# Side-chain swaps in a minibinder against a Rhodospirillales thioesterase

The target was a thioesterase from Rhodospirillales.

Target sequence: MSQPMNEQSPTIDTTRAETFRHWTPVTLRFSDQDSMGHINNVSYGAFVEAGRNAFVTQYLKPDTHPGIDFVLARVTIDFRAEMHYPGTIDVGTCIKRIGNSSITIGTGIFKDGVLHATAESTNVFIDLGTRKSCPVPADIRSELERLLIEAAGV

Starting minibinder sequence: LLEEFRERFDDEELAEAFEEEESDEDWEFVSNDPADVPSEPGTTLTFFFSDDGNVAVFRRPWR

All structures and binding outcomes described here were predicted by a model, and none was measured.

## 1. S39A/F49I

The first candidate, S39A/F49I, was predicted to be tolerated without gain, so the starting design remained the parent. In a binder loop, S39 had hydrogen-bonded to the backbone of target I39. Alanine gave up that bond but still rested against target N41, Y44 and F79. On the binder's interface strand, I49 kept the backbone bond to target A73 while its packing shifted from target V75 to A73.

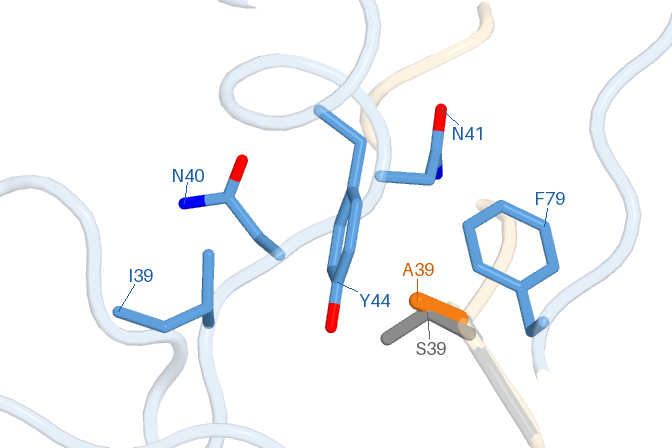
S39A near target I39, N41, Y44 and F79, with the old side chain in gray, the new one in orange and target residues in blue. Only one of the repeated predictions is pictured each time, with dashes for its possible hydrogen bonds; the text goes by what most predictions agree on, which may be fewer bonds.

## 2. F9L/F49V

Predicted affinity decreased with F9L/F49V, and the pair was dropped. Binder loop residue F9 had covered a hydrophobic patch of target V71, A73, V124 and I126, while binder F49 lay against target L72, R74 and V75. With both rings replaced by smaller aliphatic groups, the model could not place the binder reliably, and this candidate alone could not show which swap was responsible.

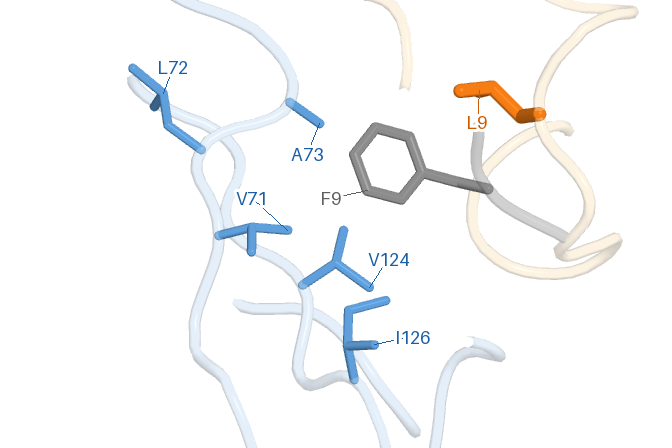
F9L with target V71, L72, A73, V124 and I126.

## 3. F9L/V37T

The F9L/V37T candidate was less likely to bind, by the model, and was set aside. Binder loop residue V37 had bonded to target N41 through its backbone, which threonine could in principle also do, but the pose was too uncertain to tell. Suspicion fell on F9L, the swap shared with the previous candidate.

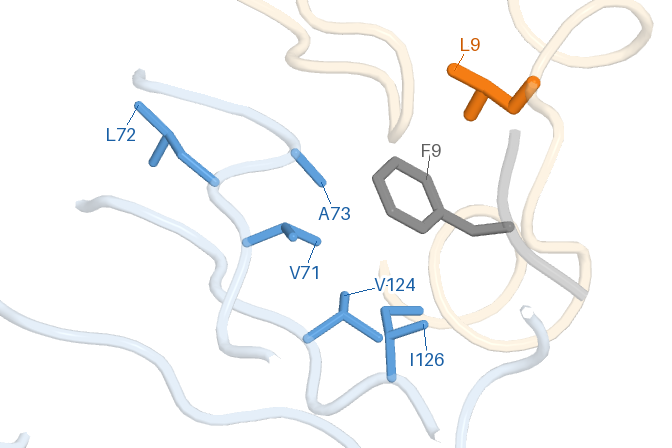
F9L laid onto the parent's pose, beside target V71, A73, V124 and I126.

## 4. A17D

A17D left predicted affinity about level and was not retained. In the binder's second helix, alanine had only grazed target R74, whereas aspartate formed a salt bridge with target R97. Binder E22 also paired with target R74, but binder E21 came close to the like charge of target E120. That repulsion may have offset the new attractions.

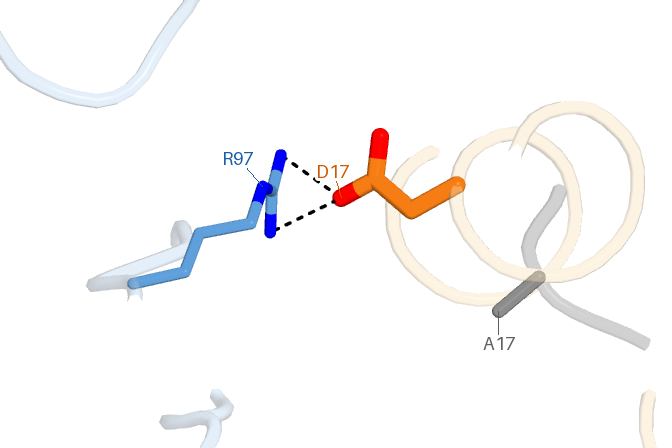
A17D and target R97, with the parent laid onto the new pose.

## 5. S39M

S39M was predicted to be tolerated, and the parent stood. Methionine lost the hydrogen bond to target I39, kept the packing against target N41, Y44 and F79, and reached as far as target E82. This loop site apparently had room for a longer side chain without rewarding it.

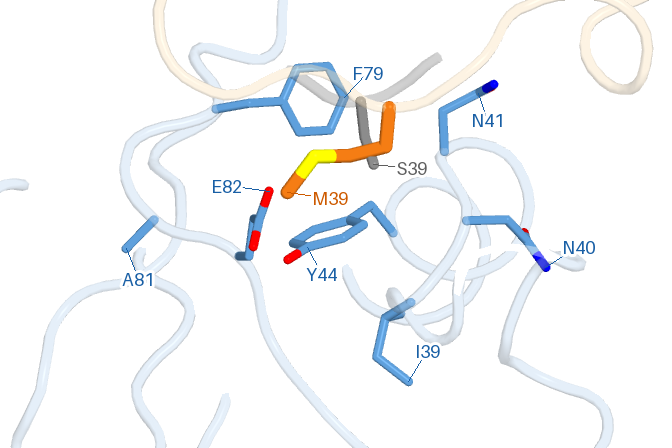
S39M among target I39, N41, Y44, F79 and E82.

## 6. F9L

On its own, F9L was predicted to be damaging and was discarded. Once again no dependable pose emerged. This swap could therefore account for the declines in candidates 2 and 3, although it did not clear their other swaps. Leucine is hydrophobic too, so in this parent the patch around target A73 and V124 may have depended on the size or flat shape of the ring.

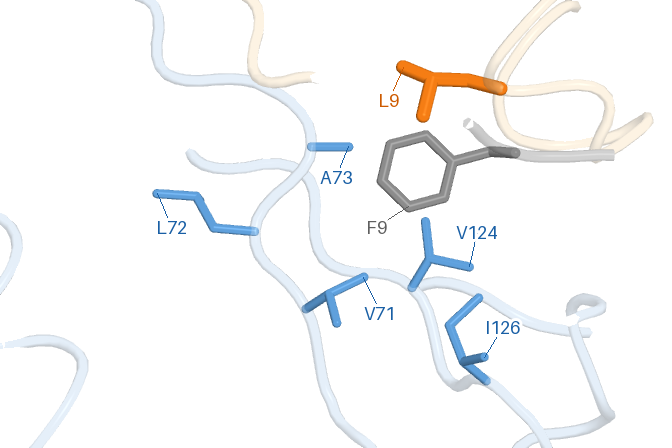
The single swap F9L beside target V71, A73, V124 and I126.

## 7. W62R

The W62R candidate was about as likely to bind as the parent, by the model, and was not adopted. Near the binder's C terminus, tryptophan had lain across target D78, F79 and R80. Arginine still touched target D78 and R80, but left F79 and brought its positive charge near R80. Binder E21 meanwhile gained packing against target R74. The indole ring seemed dispensable.

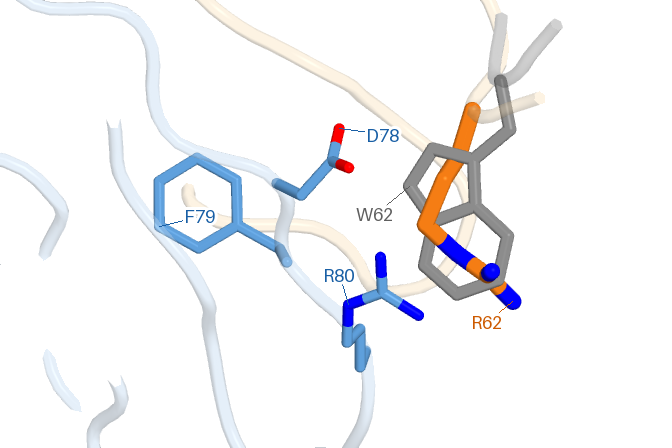
W62R with target D78, F79 and R80.

## 8. R8I/S39L

R8I/S39L made little difference to predicted binding, leaving the parent in place. Position 8, in the binder's first helix, only skimmed the target with either side chain. Binder L39 met target Y44 and F79 but lacked serine's contacts with target I39 and N41. Elsewhere, binder D51 gained a salt bridge to target R131, and binder F9 lost contact with target V124. These small changes may have cancelled.

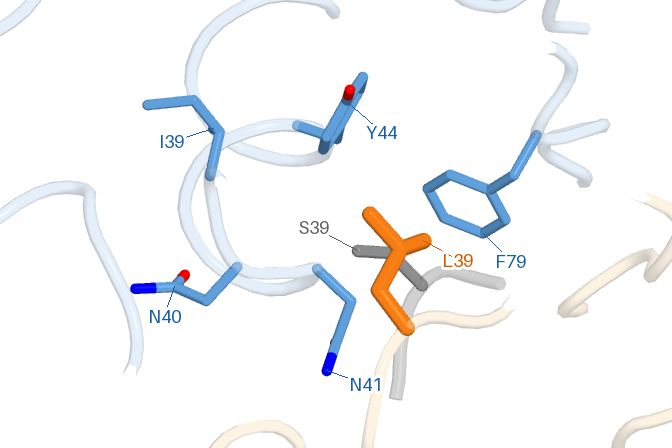
S39L near target I39, N41, Y44 and F79.

## 9. S39A/P41V

S39A/P41V was predicted to strengthen binding, and this candidate became the parent. Binder A39 again sat against target N41, Y44 and F79. In the same binder loop, proline had touched target A81 and E82, and valine extended that contact to R80. Removing proline may also have eased the backbone just before the interface strand. The neutral result of candidate 1, which contained S39A, hinted that P41V mattered more, but neither swap was tested alone.

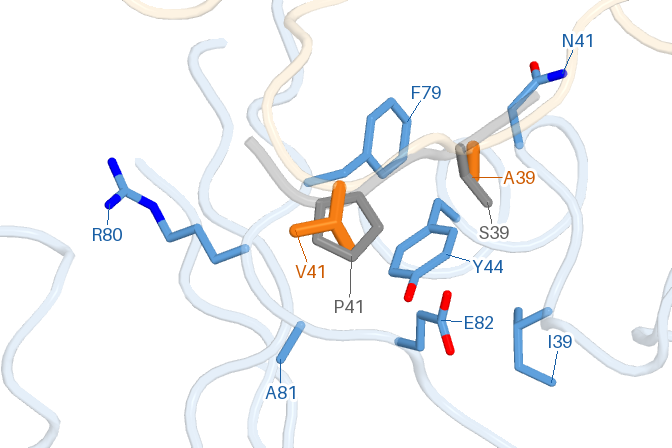
S39A/P41V with target N41, Y44, F79, R80, A81 and E82.

## 10. E16D

Predicted affinity held steady with E16D, which was not carried forward. Neither glutamate nor aspartate made a lasting contact with the target from this position in the binder's second helix. Shortening the side chain while keeping its charge probably changed little that the target could sense.

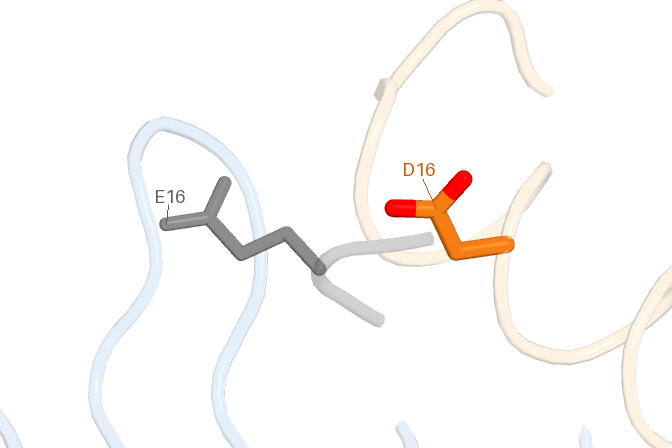
E16D with the parent laid onto the new pose and no target residue near enough to draw.

## 11. D51E

D51E was predicted to be tolerated but offered no advantage, so the parent was kept. Aspartate in this binder loop had only brushed target R131, and the longer glutamate did the same. The extra reach did not reproduce the salt bridge seen in candidate 8.

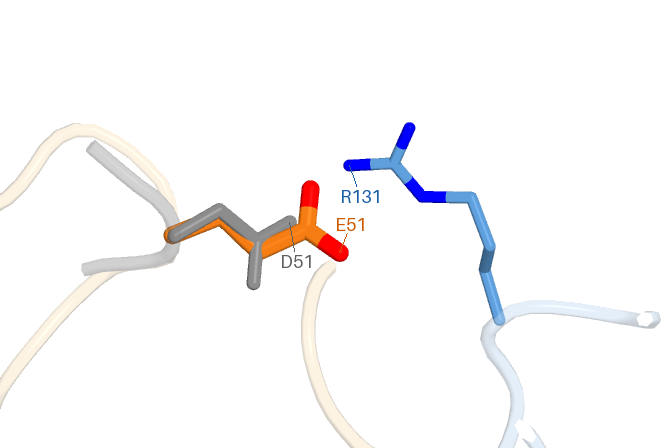
D51E beside target R131.

## 12. E22A/F47T

Predicted affinity increased with E22A/F47T, and both swaps passed into the parent. Binder helix position 22 had no stable target contact before or after. On the binder strand, T47 preserved the backbone bond to target V75 but gave up the ring's packing against target V75 and I77. The backbone of binder D10 gained a bond to target S133, while that of binder V37 lost its bond to target N41.

These contacts did not readily explain the gain. Threonine suits strands and alanine suits helices, so the binder's own fold may have benefited, but neither swap could be credited separately.

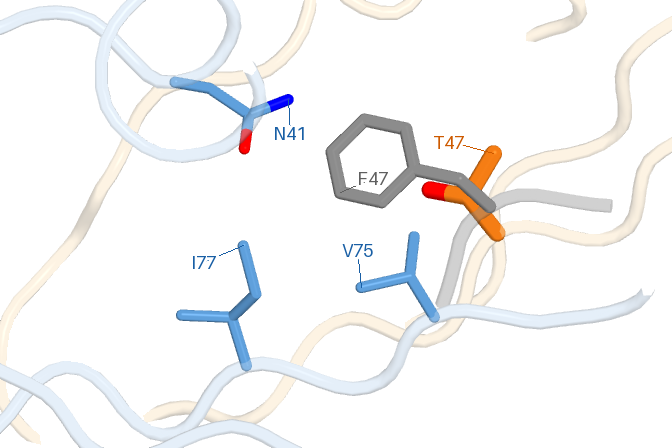
F47T with target N41, V75 and I77.

## 13. F9V

F9V was predicted to be tolerated, with no improvement to carry forward. In this parent, binder F9 packed only against target A73. Valine touched target V124 instead, and contacts from binder D10 to target K132 and from binder D11 to target S101 lapsed. The contrast with F9L may reflect the changed parent, in which the ring covered less of the patch and so had less to lose.

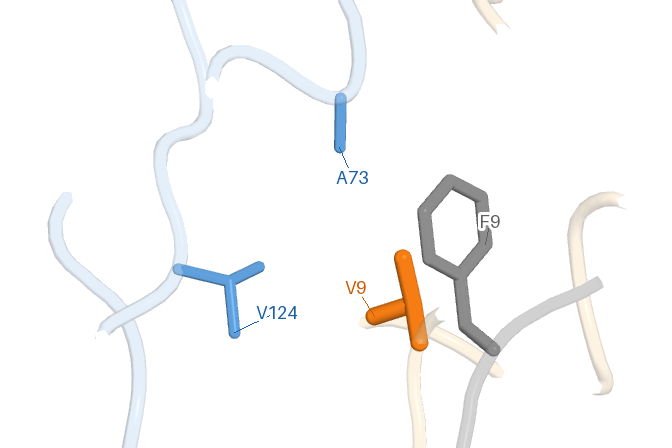
F9V near target A73 and V124.

## 14. E21V

E21V was predicted to boost binding greatly, making this candidate the new parent. Glutamate in the binder's second helix had formed a salt bridge with target R74, which valine scarcely reached. Binder T46 now hydrogen-bonded to target R74 instead of packing against it, and gained packing against target T76. Binder F9 lost its contact with target A73, and binder D10 its backbone bond to target S133.

One reading is that removing the glutamate freed the arginine to engage the binder strand. Exposed salt bridges often contribute little, because both charges must shed water to pair.

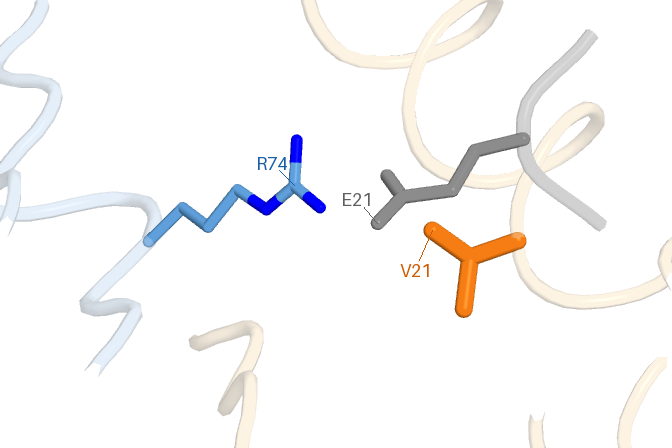
E21V and target R74, with the previous parent laid onto the new pose.

## 15. F49I

F49I was predicted to be advantageous and was taken into the parent. Phenylalanine had spread across target L72, A73, R74 and V75. Isoleucine touched only L72 and A73, keeping the backbone bond to the latter. Binder L14 gained contact with target V124, and binder V37 recovered its bond to target N41.

A compact, β-branched residue may have let the strand and helix settle better. The same swap had brought no gain alongside S39A in candidate 1, so its value probably depended on the swaps adopted since.

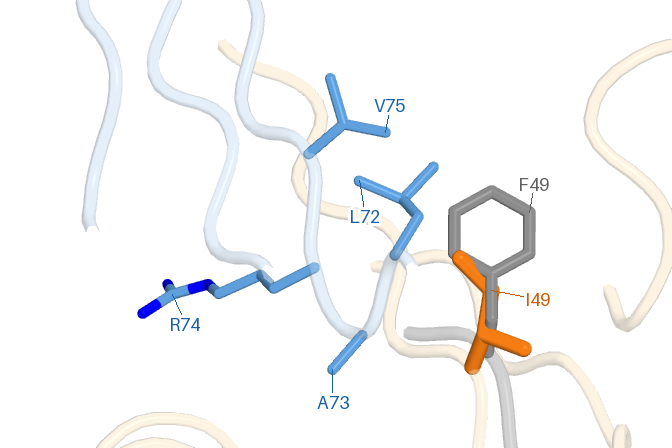
F49I along target L72, A73, R74 and V75.

## 16. L14K

L14K was predicted to weaken binding and was rejected. From the binder's second helix, leucine had nestled against target A73, T122 and V124. Lysine lost the contact with T122, and binder D10 lost its hydrogen bonds to target S133. Placing a charge on this largely nonpolar patch was a likely cost.

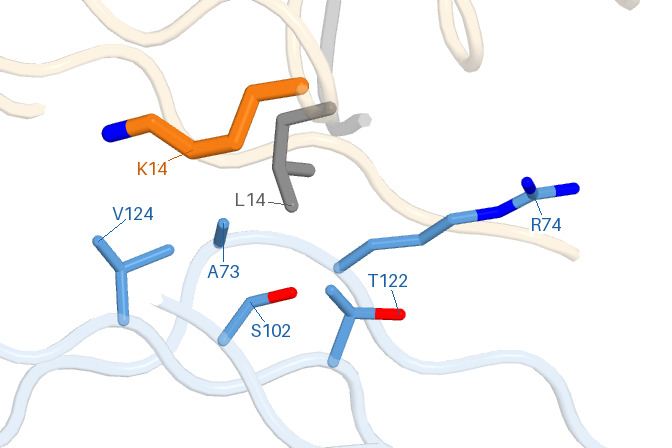
L14K among target A73, R74, S102, T122 and V124.

## The resulting design

The best design was candidate 15, which carried E21V/E22A/S39A/P41V/F47T/F49I. By the model, it was far more likely to bind than the starting design, and its interface was predicted with confidence.

Final sequence: LLEEFRERFDDEELAEAFEEVASDEDWEFVSNDPADVPAEVGTTLTTFISDDGNVAVFRRPWR

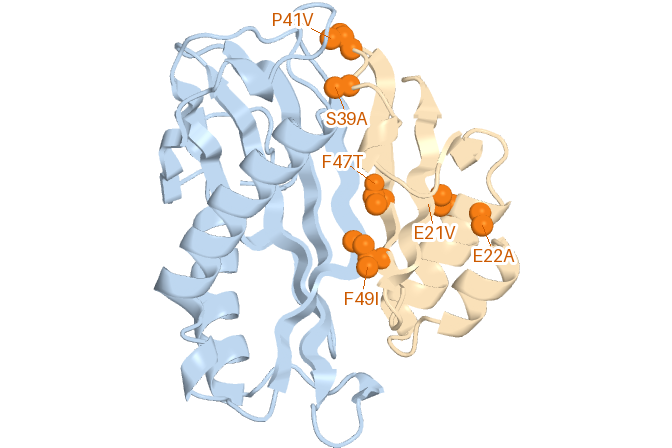
The whole final complex, with the target in pale blue, the binder in pale orange and side chains that differ from the start as orange spheres.

## What the target wants from a binder

The predictions favored a binder strand, residues 42 to 49, paired through its backbone with target F79, I77, V75 and A73. Along it, threonines at binder 44 and 46 supplied hydrogen bonds to target D78, R74 and T76, and binder F48 lay against target R74. The β-branched T47 and I49 served the binder in place of aromatic rings, although the former was tested only with E22A and the latter helped only in a later parent.

In the loop before the strand, the model preferred binder A39 and V41 together, against target Y44, F79 and R80 to E82. Position 39 also accepted larger nonpolar residues. In the binder's second helix, it favored hydrophobic L14 on the patch around target A73 and V124, and above all valine over glutamate at position 21. Acidic binder residues supplied further contacts, D10 with target S133 and E13 with target R97 and S102.

The predictions argued against lysine at binder position 14, and against leucine at position 9 while the ring there covered the hydrophobic patch. They also gave no reason to pursue salt bridges for their own sake: candidates that added them were no better, and the largest predicted gain came from a swap that removed one.